# An antibody Fv against a BFD-like [2Fe-2S]-binding domain

Our target is a BFD-like [2Fe-2S]-binding domain-containing protein from Planctomycetota, possibly just one domain of it: MKPDDNLCLCFHVSRRKVEQFIRVEQPRRASELSQCFGAGTGCGWCRPFLQRLFDSSQPDSESLPEPERYQSDRQDYRQQQSGER

We start from this antibody Fv: VH: QVQLRESGPGLVKPSQTLSLTCTVSGDSVSSEGIFWNWIRQRPGRGLEWIGYILSDGTTYYNPSLRSRIAISLETAKNQLSLRLSSVSAADTAIYYCARMIKIDIGDSSSLIFDFWGQGTLVTVSS VL: DIQMTQSPSSLSASVGDRVTITCRASHNVRNELNWYQQKPGKAPKLLIYAASNLYSGVPSRFSGSGSRTDFTLTISSLQPEDFAAYYCQQHESAPLTFGQGTRLEIK

A model of the two together, with the target as the first chain:
Amino acid sequence: MKPDDNLCLCFHVSRRKVEQFIRVEQPRRASELSQCFGAGTGCGWCRPFLQRLFDSSQPDSESLPEPERYQSDRQDYRQQQSGER
Amino acid sequence: QVQLRESGPGLVKPSQTLSLTCTVSGDSVSSEGIFWNWIRQRPGRGLEWIGYILSDGTTYYNPSLRSRIAISLETAKNQLSLRLSSVSAADTAIYYCARMIKIDIGDSSSLIFDFWGQGTLVTVSS
Amino acid sequence: DIQMTQSPSSLSASVGDRVTITCRASHNVRNELNWYQQKPGKAPKLLIYAASNLYSGVPSRFSGSGSRTDFTLTISSLQPEDFAAYYCQQHESAPLTFGQGTRLEIK
Repeated sequence: MKPDDNLCLCFHVSRRKVEQFIRVEQPRRASELSQCFGAGTGCGWCRPFLQRLFDSSQPDSESLPEPERYQSDRQDYRQQQSGER
Repeated sequence: QVQLRESGPGLVKPSQTLSLTCTVSGDSVSSEGIFWNWIRQRPGRGLEWIGYILSDGTTYYNPSLRSRIAISLETAKNQLSLRLSSVSAADTAIYYCARMIKIDIGDSSSLIFDFWGQGTLVTVSS
Repeated sequence: DIQMTQSPSSLSASVGDRVTITCRASHNVRNELNWYQQKPGKAPKLLIYAASNLYSGVPSRFSGSGSRTDFTLTISSLQPEDFAAYYCQQHESAPLTFGQGTRLEIK
């Protein structure tokens, strides 16, 4: 996942916006990342990845899935949430 | 149609708290995915973003004003509010509320202020 | 914070002229740049979103271009109703920031 790829697909919040928010605002809790354009407040798929960036000493070096796999795994997650197969 | 309307006192004394209300019609302040914003325009100056609130109460404030701002929702009245404490003459401005939404562009999106209130002038003077 | 610097601060032009207003960001904002028009005594109105997309109901004489740090708003044939202030605004990073504005006066 490159800096300009969207980490939160519900609100189109890029990885770069989240990393910049962490660096500048230095949030005390991962839940405060929602202040960054609503990240994590939609479907919830991105919350584990937000937590990973929050917990990291170097968020920009974290290995995150490529956009195509990330998007397809989110579709699977959303189908499981709605009970659709 | 969506309409926003600011209301509140037009004159506030220095050191007091400025309180404004924005009444929304044609939409719900509880709608998911909408950012409700306050923006001001000081005399002879450009637009200054104050902050936003989401339907779940999540707020983010301009760091330049953060220590003095509180934005809240009153869902029963379909309103958002702004409180700005310890005002001075530098806080004299036209205050706008504005709806910010996501607009899709192919594979990406943009955030836009699509509806604004008419604005209300607040003067801070002895 | 991302500073947005507009040029010129004001200009005068005649009906029918081509007008160009520029906006420069202190940091890369990608295409996350909007243009607003504000007439005296009125709230701003959206003209252009995502650098180059014309908002619904906006006349086609308005256009936007640019990316990253350098952006341009163009009015191809100035009309009397275009007398207004124009603002660029970025949403790449919070706090959201506006350019200082460009006042367009019609001769």

Every structure and outcome here is a computed prediction, and no binding has been measured in the laboratory. Residues are numbered sequentially along each chain, not by an antibody scheme.

## The site

The site spans helices and loops. The target's loops present Phe11, His12 and Phe37, which meet heavy-chain residues including Phe35, Tyr52, Lys102 and Leu111. Its helices offer Ser34, Gln35 and Glu25 to the heavy chain, and the positively charged Arg16 and Lys17 to light-chain glutamates. We compare each candidate with the current lead, initially the starting design.

## Around the target's Phe37 and Gln20

We begin with heavy-chain Y52R, which comes out far behind in the prediction. Tyr52, in CDR-H2, lies against the target's Phe37 and hydrogen-bonds to the backbone of Gln35 and Phe37. With arginine, the complex cannot be modelled with confidence. A flexible, charged chain is probably a poor replacement for a ring that both packs and positions a hydroxyl.

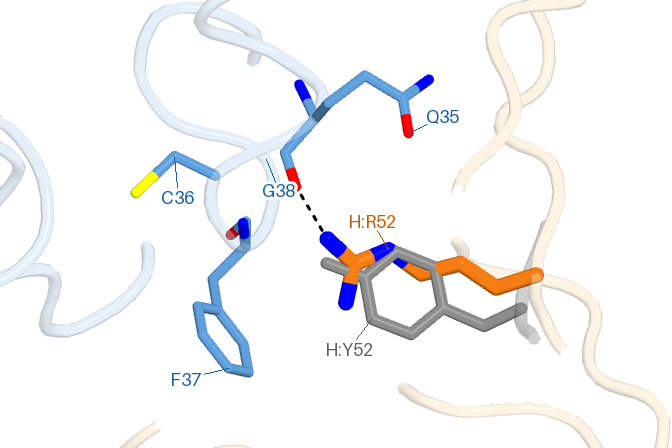
Heavy-chain Y52R beside the target's Gln35 and Phe37, with the old side chain gray, the new one orange and target residues blue. Each close-up shows one of several predicted models, with close polar atoms joined by dashes; the description keeps to bonds found in a majority of the models.

Next, heavy-chain D104E/light-chain S93R comes out far ahead. Position 104, in CDR-H3, only grazes the target's His12 with either acid. In CDR-L3, serine skims the target's Gln20 and Phe37, whereas the longer arginine settles against Gln20. That reach may help, though we cannot divide the credit. Both substitutions enter the current lead.

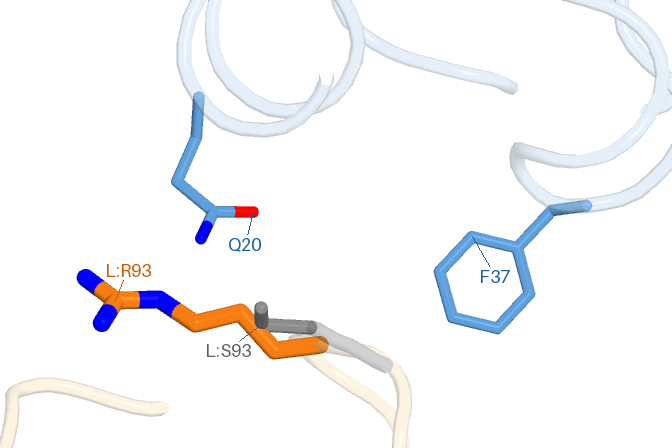
Light-chain S93R with the target's Gln20 and Phe37.

## CDR-H2 and its neighbours

With heavy-chain T58A, the prediction falls far behind. Thr58 hydrogen-bonds to the target's Ser34 and packs against Ser34 and Gln35. Alanine lacks the hydroxyl and merely brushes Ser34 and Thr41. Heavy-chain Asp56 now meets the target's Thr41, apparently without making up the loss.

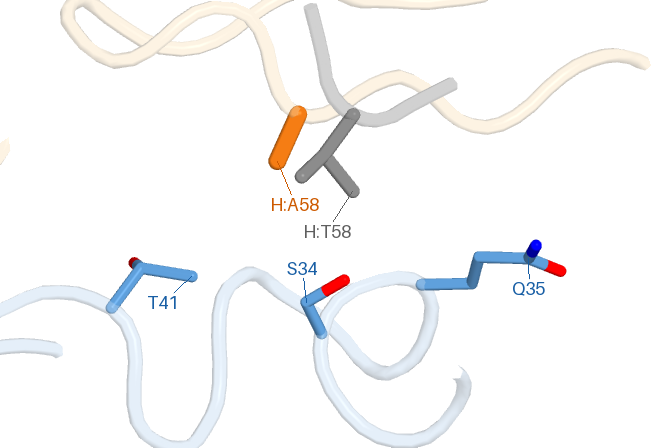
Heavy-chain T58A with the target's Ser34, Gln35 and Thr41.

Heavy-chain T58F/S109M also finishes far behind. Phenylalanine removes the same hydroxyl and adds bulk, while methionine lengthens a CDR-H3 serine that rests on the target's His12. No reliable pose emerges. Losing Thr58 could be enough, given the alanine result, but methionine may contribute.

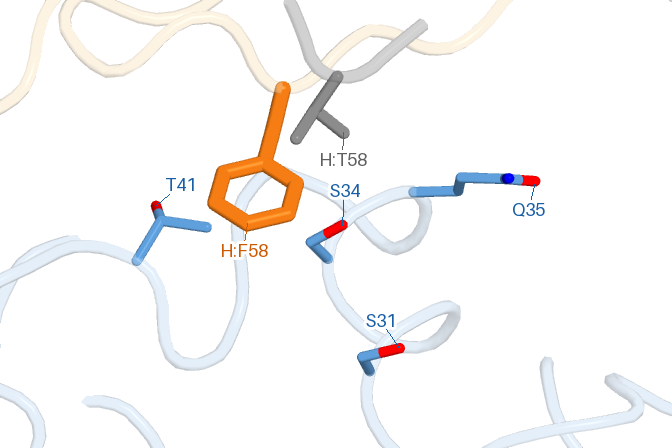
Heavy-chain T58F near the target's Ser31, Ser34, Gln35 and Thr41.

The candidate with heavy-chain L54V/E104D comes out far behind. Valine packs against the target's Phe11, which leucine only skirts, and the shorter acid loses its light touch on His12. Elsewhere, heavy-chain Glu32 pairs with the target's Arg78, and heavy-chain Asp56 and Thr58 meet Thr41. But Thr58 leaves the target's Gln35, and heavy-chain Tyr60 loses its packing on Phe21 and its hydrogen bond to Glu25. The binder seems to shift, trading established contacts for less useful ones.

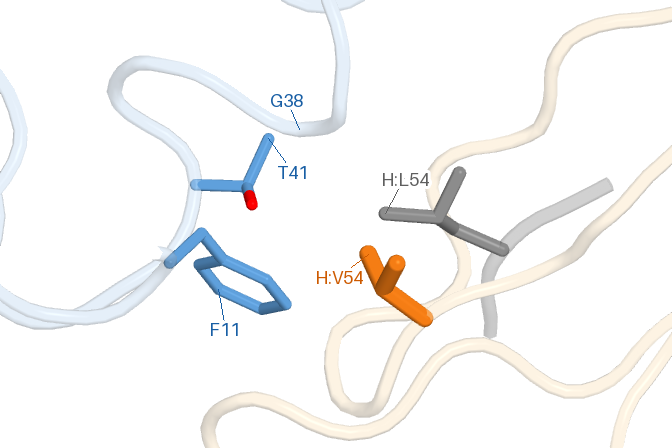
Heavy-chain L54V with the target's Phe11, Gly38 and Thr41.

## The loop carrying Phe11 and His12

Heavy-chain K102H comes out ahead in the prediction. Both CDR-H3 residues pack against the target's His12, but the backbone hydrogen bond moves from Cys10 to Phe11. A compact, largely neutral side chain may suit this spot better than a long, charged one. His102 joins the current lead.

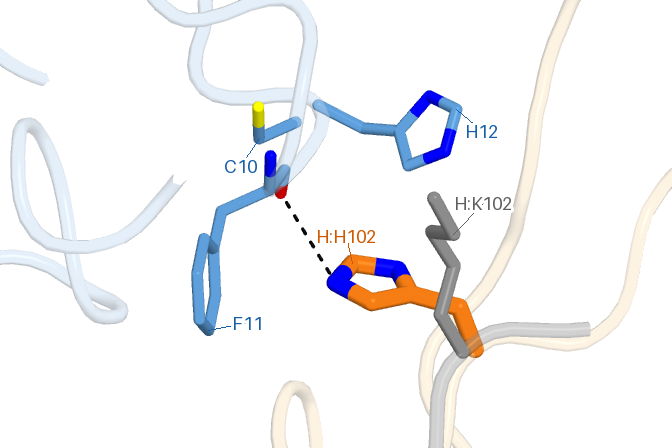
Heavy-chain K102H with the target's Cys10, Phe11 and His12.

For heavy-chain F35H/T59D, the result is far behind. In CDR-H1, histidine keeps phenylalanine's contacts with the target's Phe11 and Phe37 and adds a hydrogen bond to the Phe37 backbone. Position 59 stays marginal to Gln35. Despite some gains elsewhere, heavy-chain Thr58 and Tyr60 lose packing against the target's helices. A polar ring may sit poorly between two phenylalanines, although the added acid could also be responsible.

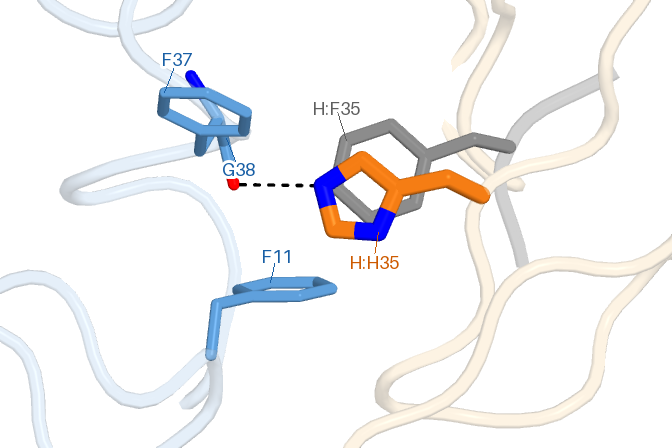
Heavy-chain F35H with the target's Phe11, Phe37 and Gly38.

Heavy-chain S109T/light-chain H91D lands far behind. Threonine still rests on the target's His12, and aspartate, in CDR-L3, keeps the hydrogen bond from its own backbone to the target's Lys17. Heavy-chain His102 even gains packing on Phe11. The contacts do not explain this drop.

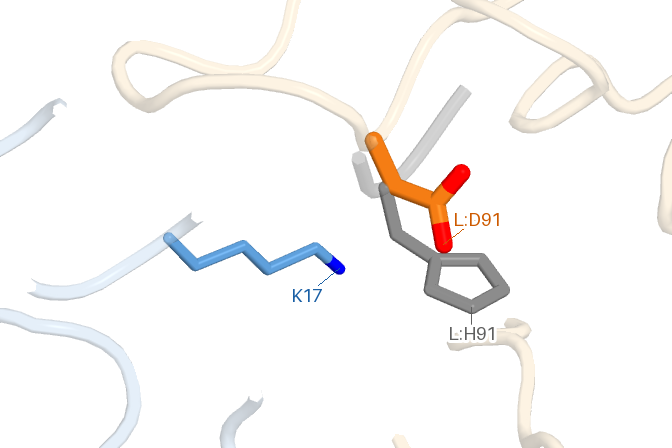
Light-chain H91D with the target's Lys17.

Heavy-chain G33E/D56Y comes out about level. Glutamate gives this CDR-H1 position a side chain that packs on the target's Phe11, as heavy-chain His102 now does too. Tyrosine, like aspartate, hardly reaches the target's Thr41. The extra contact brings no net gain, perhaps because it puts a charge beside a nonpolar ring.

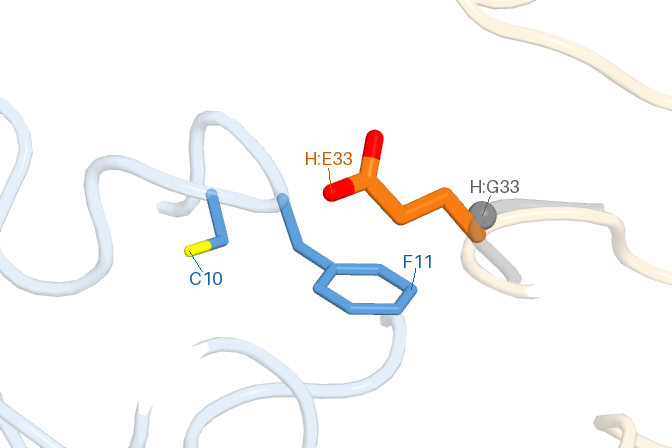
Heavy-chain G33E with the target's Cys10 and Phe11.

With heavy-chain H102N, the prediction is about even. Asparagine preserves the hydrogen bond to the target's Phe11 backbone and the packing on His12, while heavy-chain Glu104 gains a hydrogen bond to His12. So a ring seems unnecessary at 102. The current lead keeps histidine.

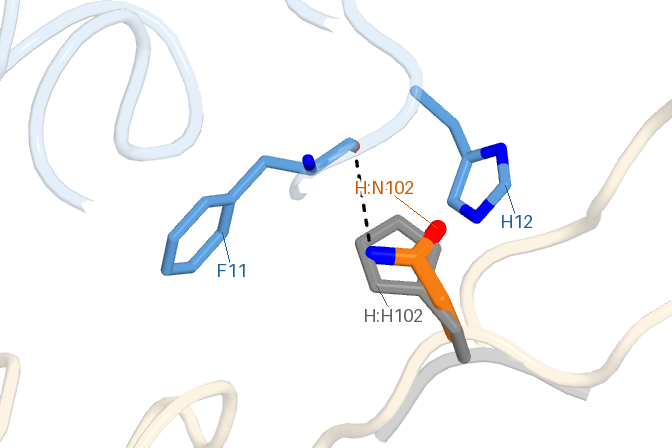
Heavy-chain H102N with the target's Phe11 and His12.

## The basic patch and the neighbouring loop

Heavy-chain D56S/light-chain E32G comes out far behind. Position 56 remains at the fringe of the target's Thr41. Light-chain Glu32, in CDR-L1, forms salt bridges with the target's Arg16 and Lys17, and glycine makes no lasting contact. Losing that charge pairing is the likelier cause.

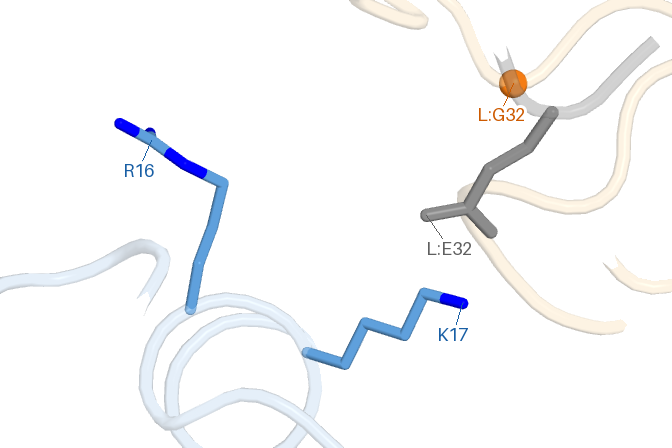
Light-chain E32G with the target's Arg16 and Lys17.

Heavy-chain G33Y/H102I moves ahead in the prediction. Tyrosine covers the target's Cys10 and Phe11, where glycine offers almost nothing. Isoleucine gives up the backbone hydrogen bond but packs on both Phe11 and His12, and heavy-chain Glu104 now packs against His12 and hydrogen-bonds to it. Broader nonpolar coverage plausibly explains the gain. We carry both substitutions into the current lead.

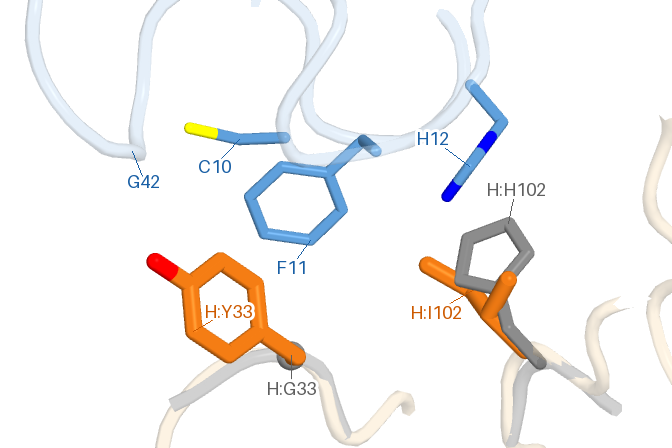
Heavy-chain G33Y/H102I with the target's Cys10, Phe11, His12 and Gly42.

The pairing of heavy-chain F35V/light-chain E92W falls far behind. Valine shrinks the side chain that meets the target's Phe11 and Phe37, and tryptophan replaces a CDR-L3 acid that forms a salt bridge with the target's Arg16. The model finds no dependable arrangement, and either loss could be the reason.

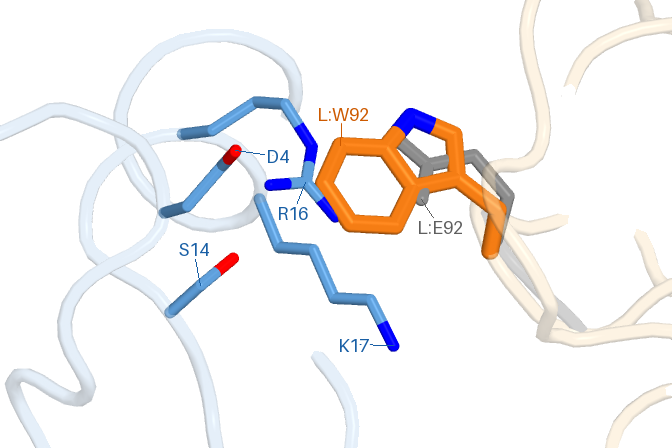
Light-chain E92W, laid onto the earlier design's pose, near the target's Asp4, Arg16 and Lys17.

Heavy-chain I102H/light-chain R30H comes out behind. His102 recovers the backbone hydrogen bond but loses packing on the target's Phe11, and heavy-chain Glu104 lets go of His12. In CDR-L1, histidine relieves the like-charge approach to the target's Arg16 but sacrifices the salt bridge to Asp4. Light-chain Arg93 also moves from the target's Gln20 to Val24, while light-chain Glu92 hydrogen-bonds to Gln20. This fits a benefit from Ile102 without isolating it.

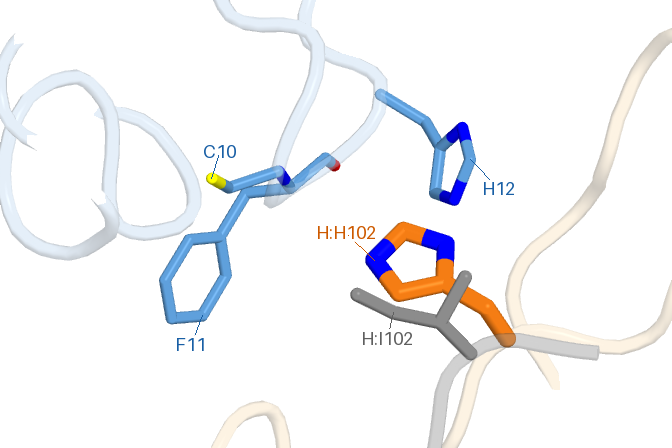
Heavy-chain I102H with the target's Cys10, Phe11 and His12.

## From Thr41 to Phe37

Heavy-chain D56S, on its own, comes out about level. Neither side chain does more than brush the target's Thr41. Although the current lead has changed since we last saw this substitution, the result points to light-chain E32G as the cause of that earlier drop. Asp56 stays.

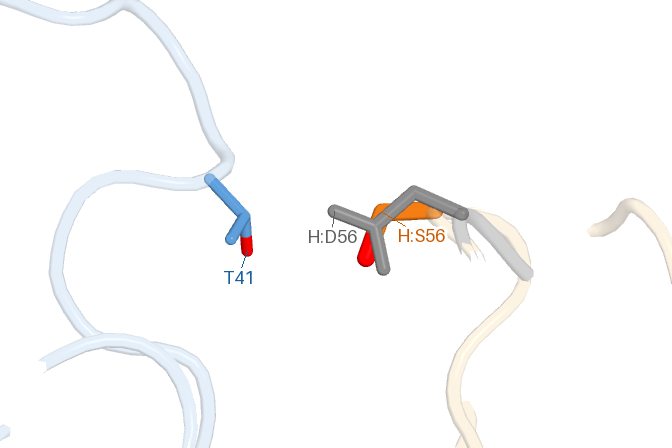
Heavy-chain D56S with the target's Thr41.

With heavy-chain F35I, the candidate comes out behind. Isoleucine is still hydrophobic and still contacts the target's Phe11 and Phe37. We can infer that greasiness alone is not enough, and that phenylalanine's broad, flat ring fits these aromatic neighbours better.

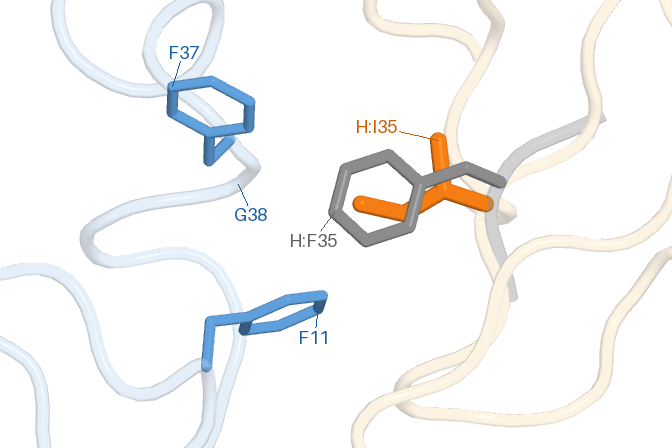
Heavy-chain F35I with the target's Phe11, Phe37 and Gly38.

Heavy-chain F35D/light-chain L96Y ends up far behind in the prediction. Both original residues pack on the target's Phe37, and the variant cannot be placed convincingly. Aspartate would bring charge into a nonpolar cluster, and tyrosine in CDR-L3 might crowd it, but we cannot separate those effects.

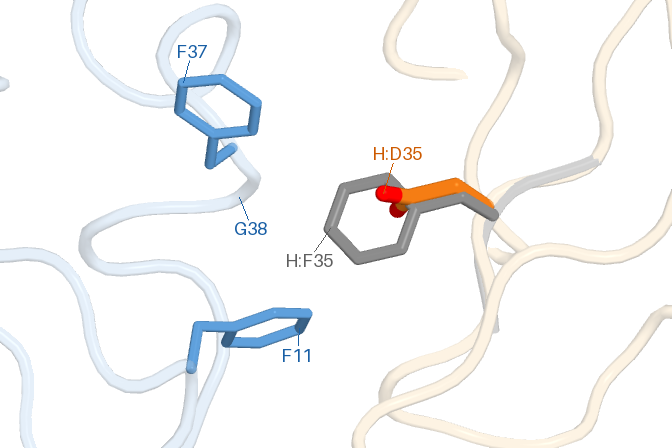
Heavy-chain F35D, laid onto the earlier design's pose, with the target's Phe11, Phe37 and Gly38.

## What this target wants

The best design overall carries heavy-chain G33Y/K102I/D104E and light-chain S93R: VH: QVQLRESGPGLVKPSQTLSLTCTVSGDSVSSEYIFWNWIRQRPGRGLEWIGYILSDGTTYYNPSLRSRIAISLETAKNQLSLRLSSVSAADTAIYYCARMIIIEIGDSSSLIFDFWGQGTLVTVSS VL: DIQMTQSPSSLSASVGDRVTITCRASHNVRNELNWYQQKPGKAPKLLIYAASNLYSGVPSRFSGSGSRTDFTLTISSLQPEDFAAYYCQQHERAPLTFGQGTRLEIK

It comes out far ahead of the start in the prediction, with a confidently modelled interface.

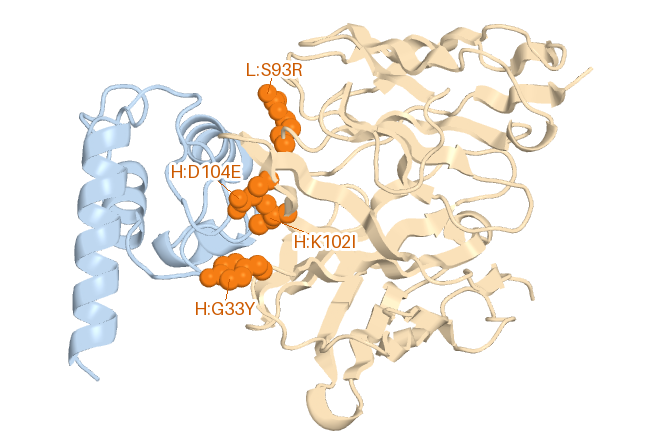
The whole final complex, with the target pale blue, the binder pale orange and side chains that differ from the start as orange spheres.

The predictions favor an aromatic and hydrophobic core around the target's Phe11 and Phe37. Heavy-chain Phe35 and Tyr52 are each supported by a single-substitution comparison, with heavy-chain Leu111 and light-chain Leu96 packing alongside. Heavy-chain Tyr33 and Ile102, favored as a pair, extend that coverage over the target's Cys10, Phe11 and His12.

Around the core, the predictions favor well-placed polar groups. Heavy-chain Thr58 supplies a small hydroxyl-bearing side chain for the target's Ser34, while heavy-chain Tyr60 and Arg66, neither varied here, engage Glu25. Light-chain Glu32 and Glu92 answer the target's Arg16 and Lys17 with negative charge. The longer heavy-chain Glu104 and light-chain Arg93, also favored together, reach the target's His12 and Gln20. Heavy-chain position 56 appears tolerant.

The predictions argue against shrinking the core's aromatic residues or giving them a charge, removing the hydroxyl at heavy-chain 58, and stripping the light-chain acids that face the basic patch. A new contact is not reliably a gain, especially when it comes with lost packing against the target's helices.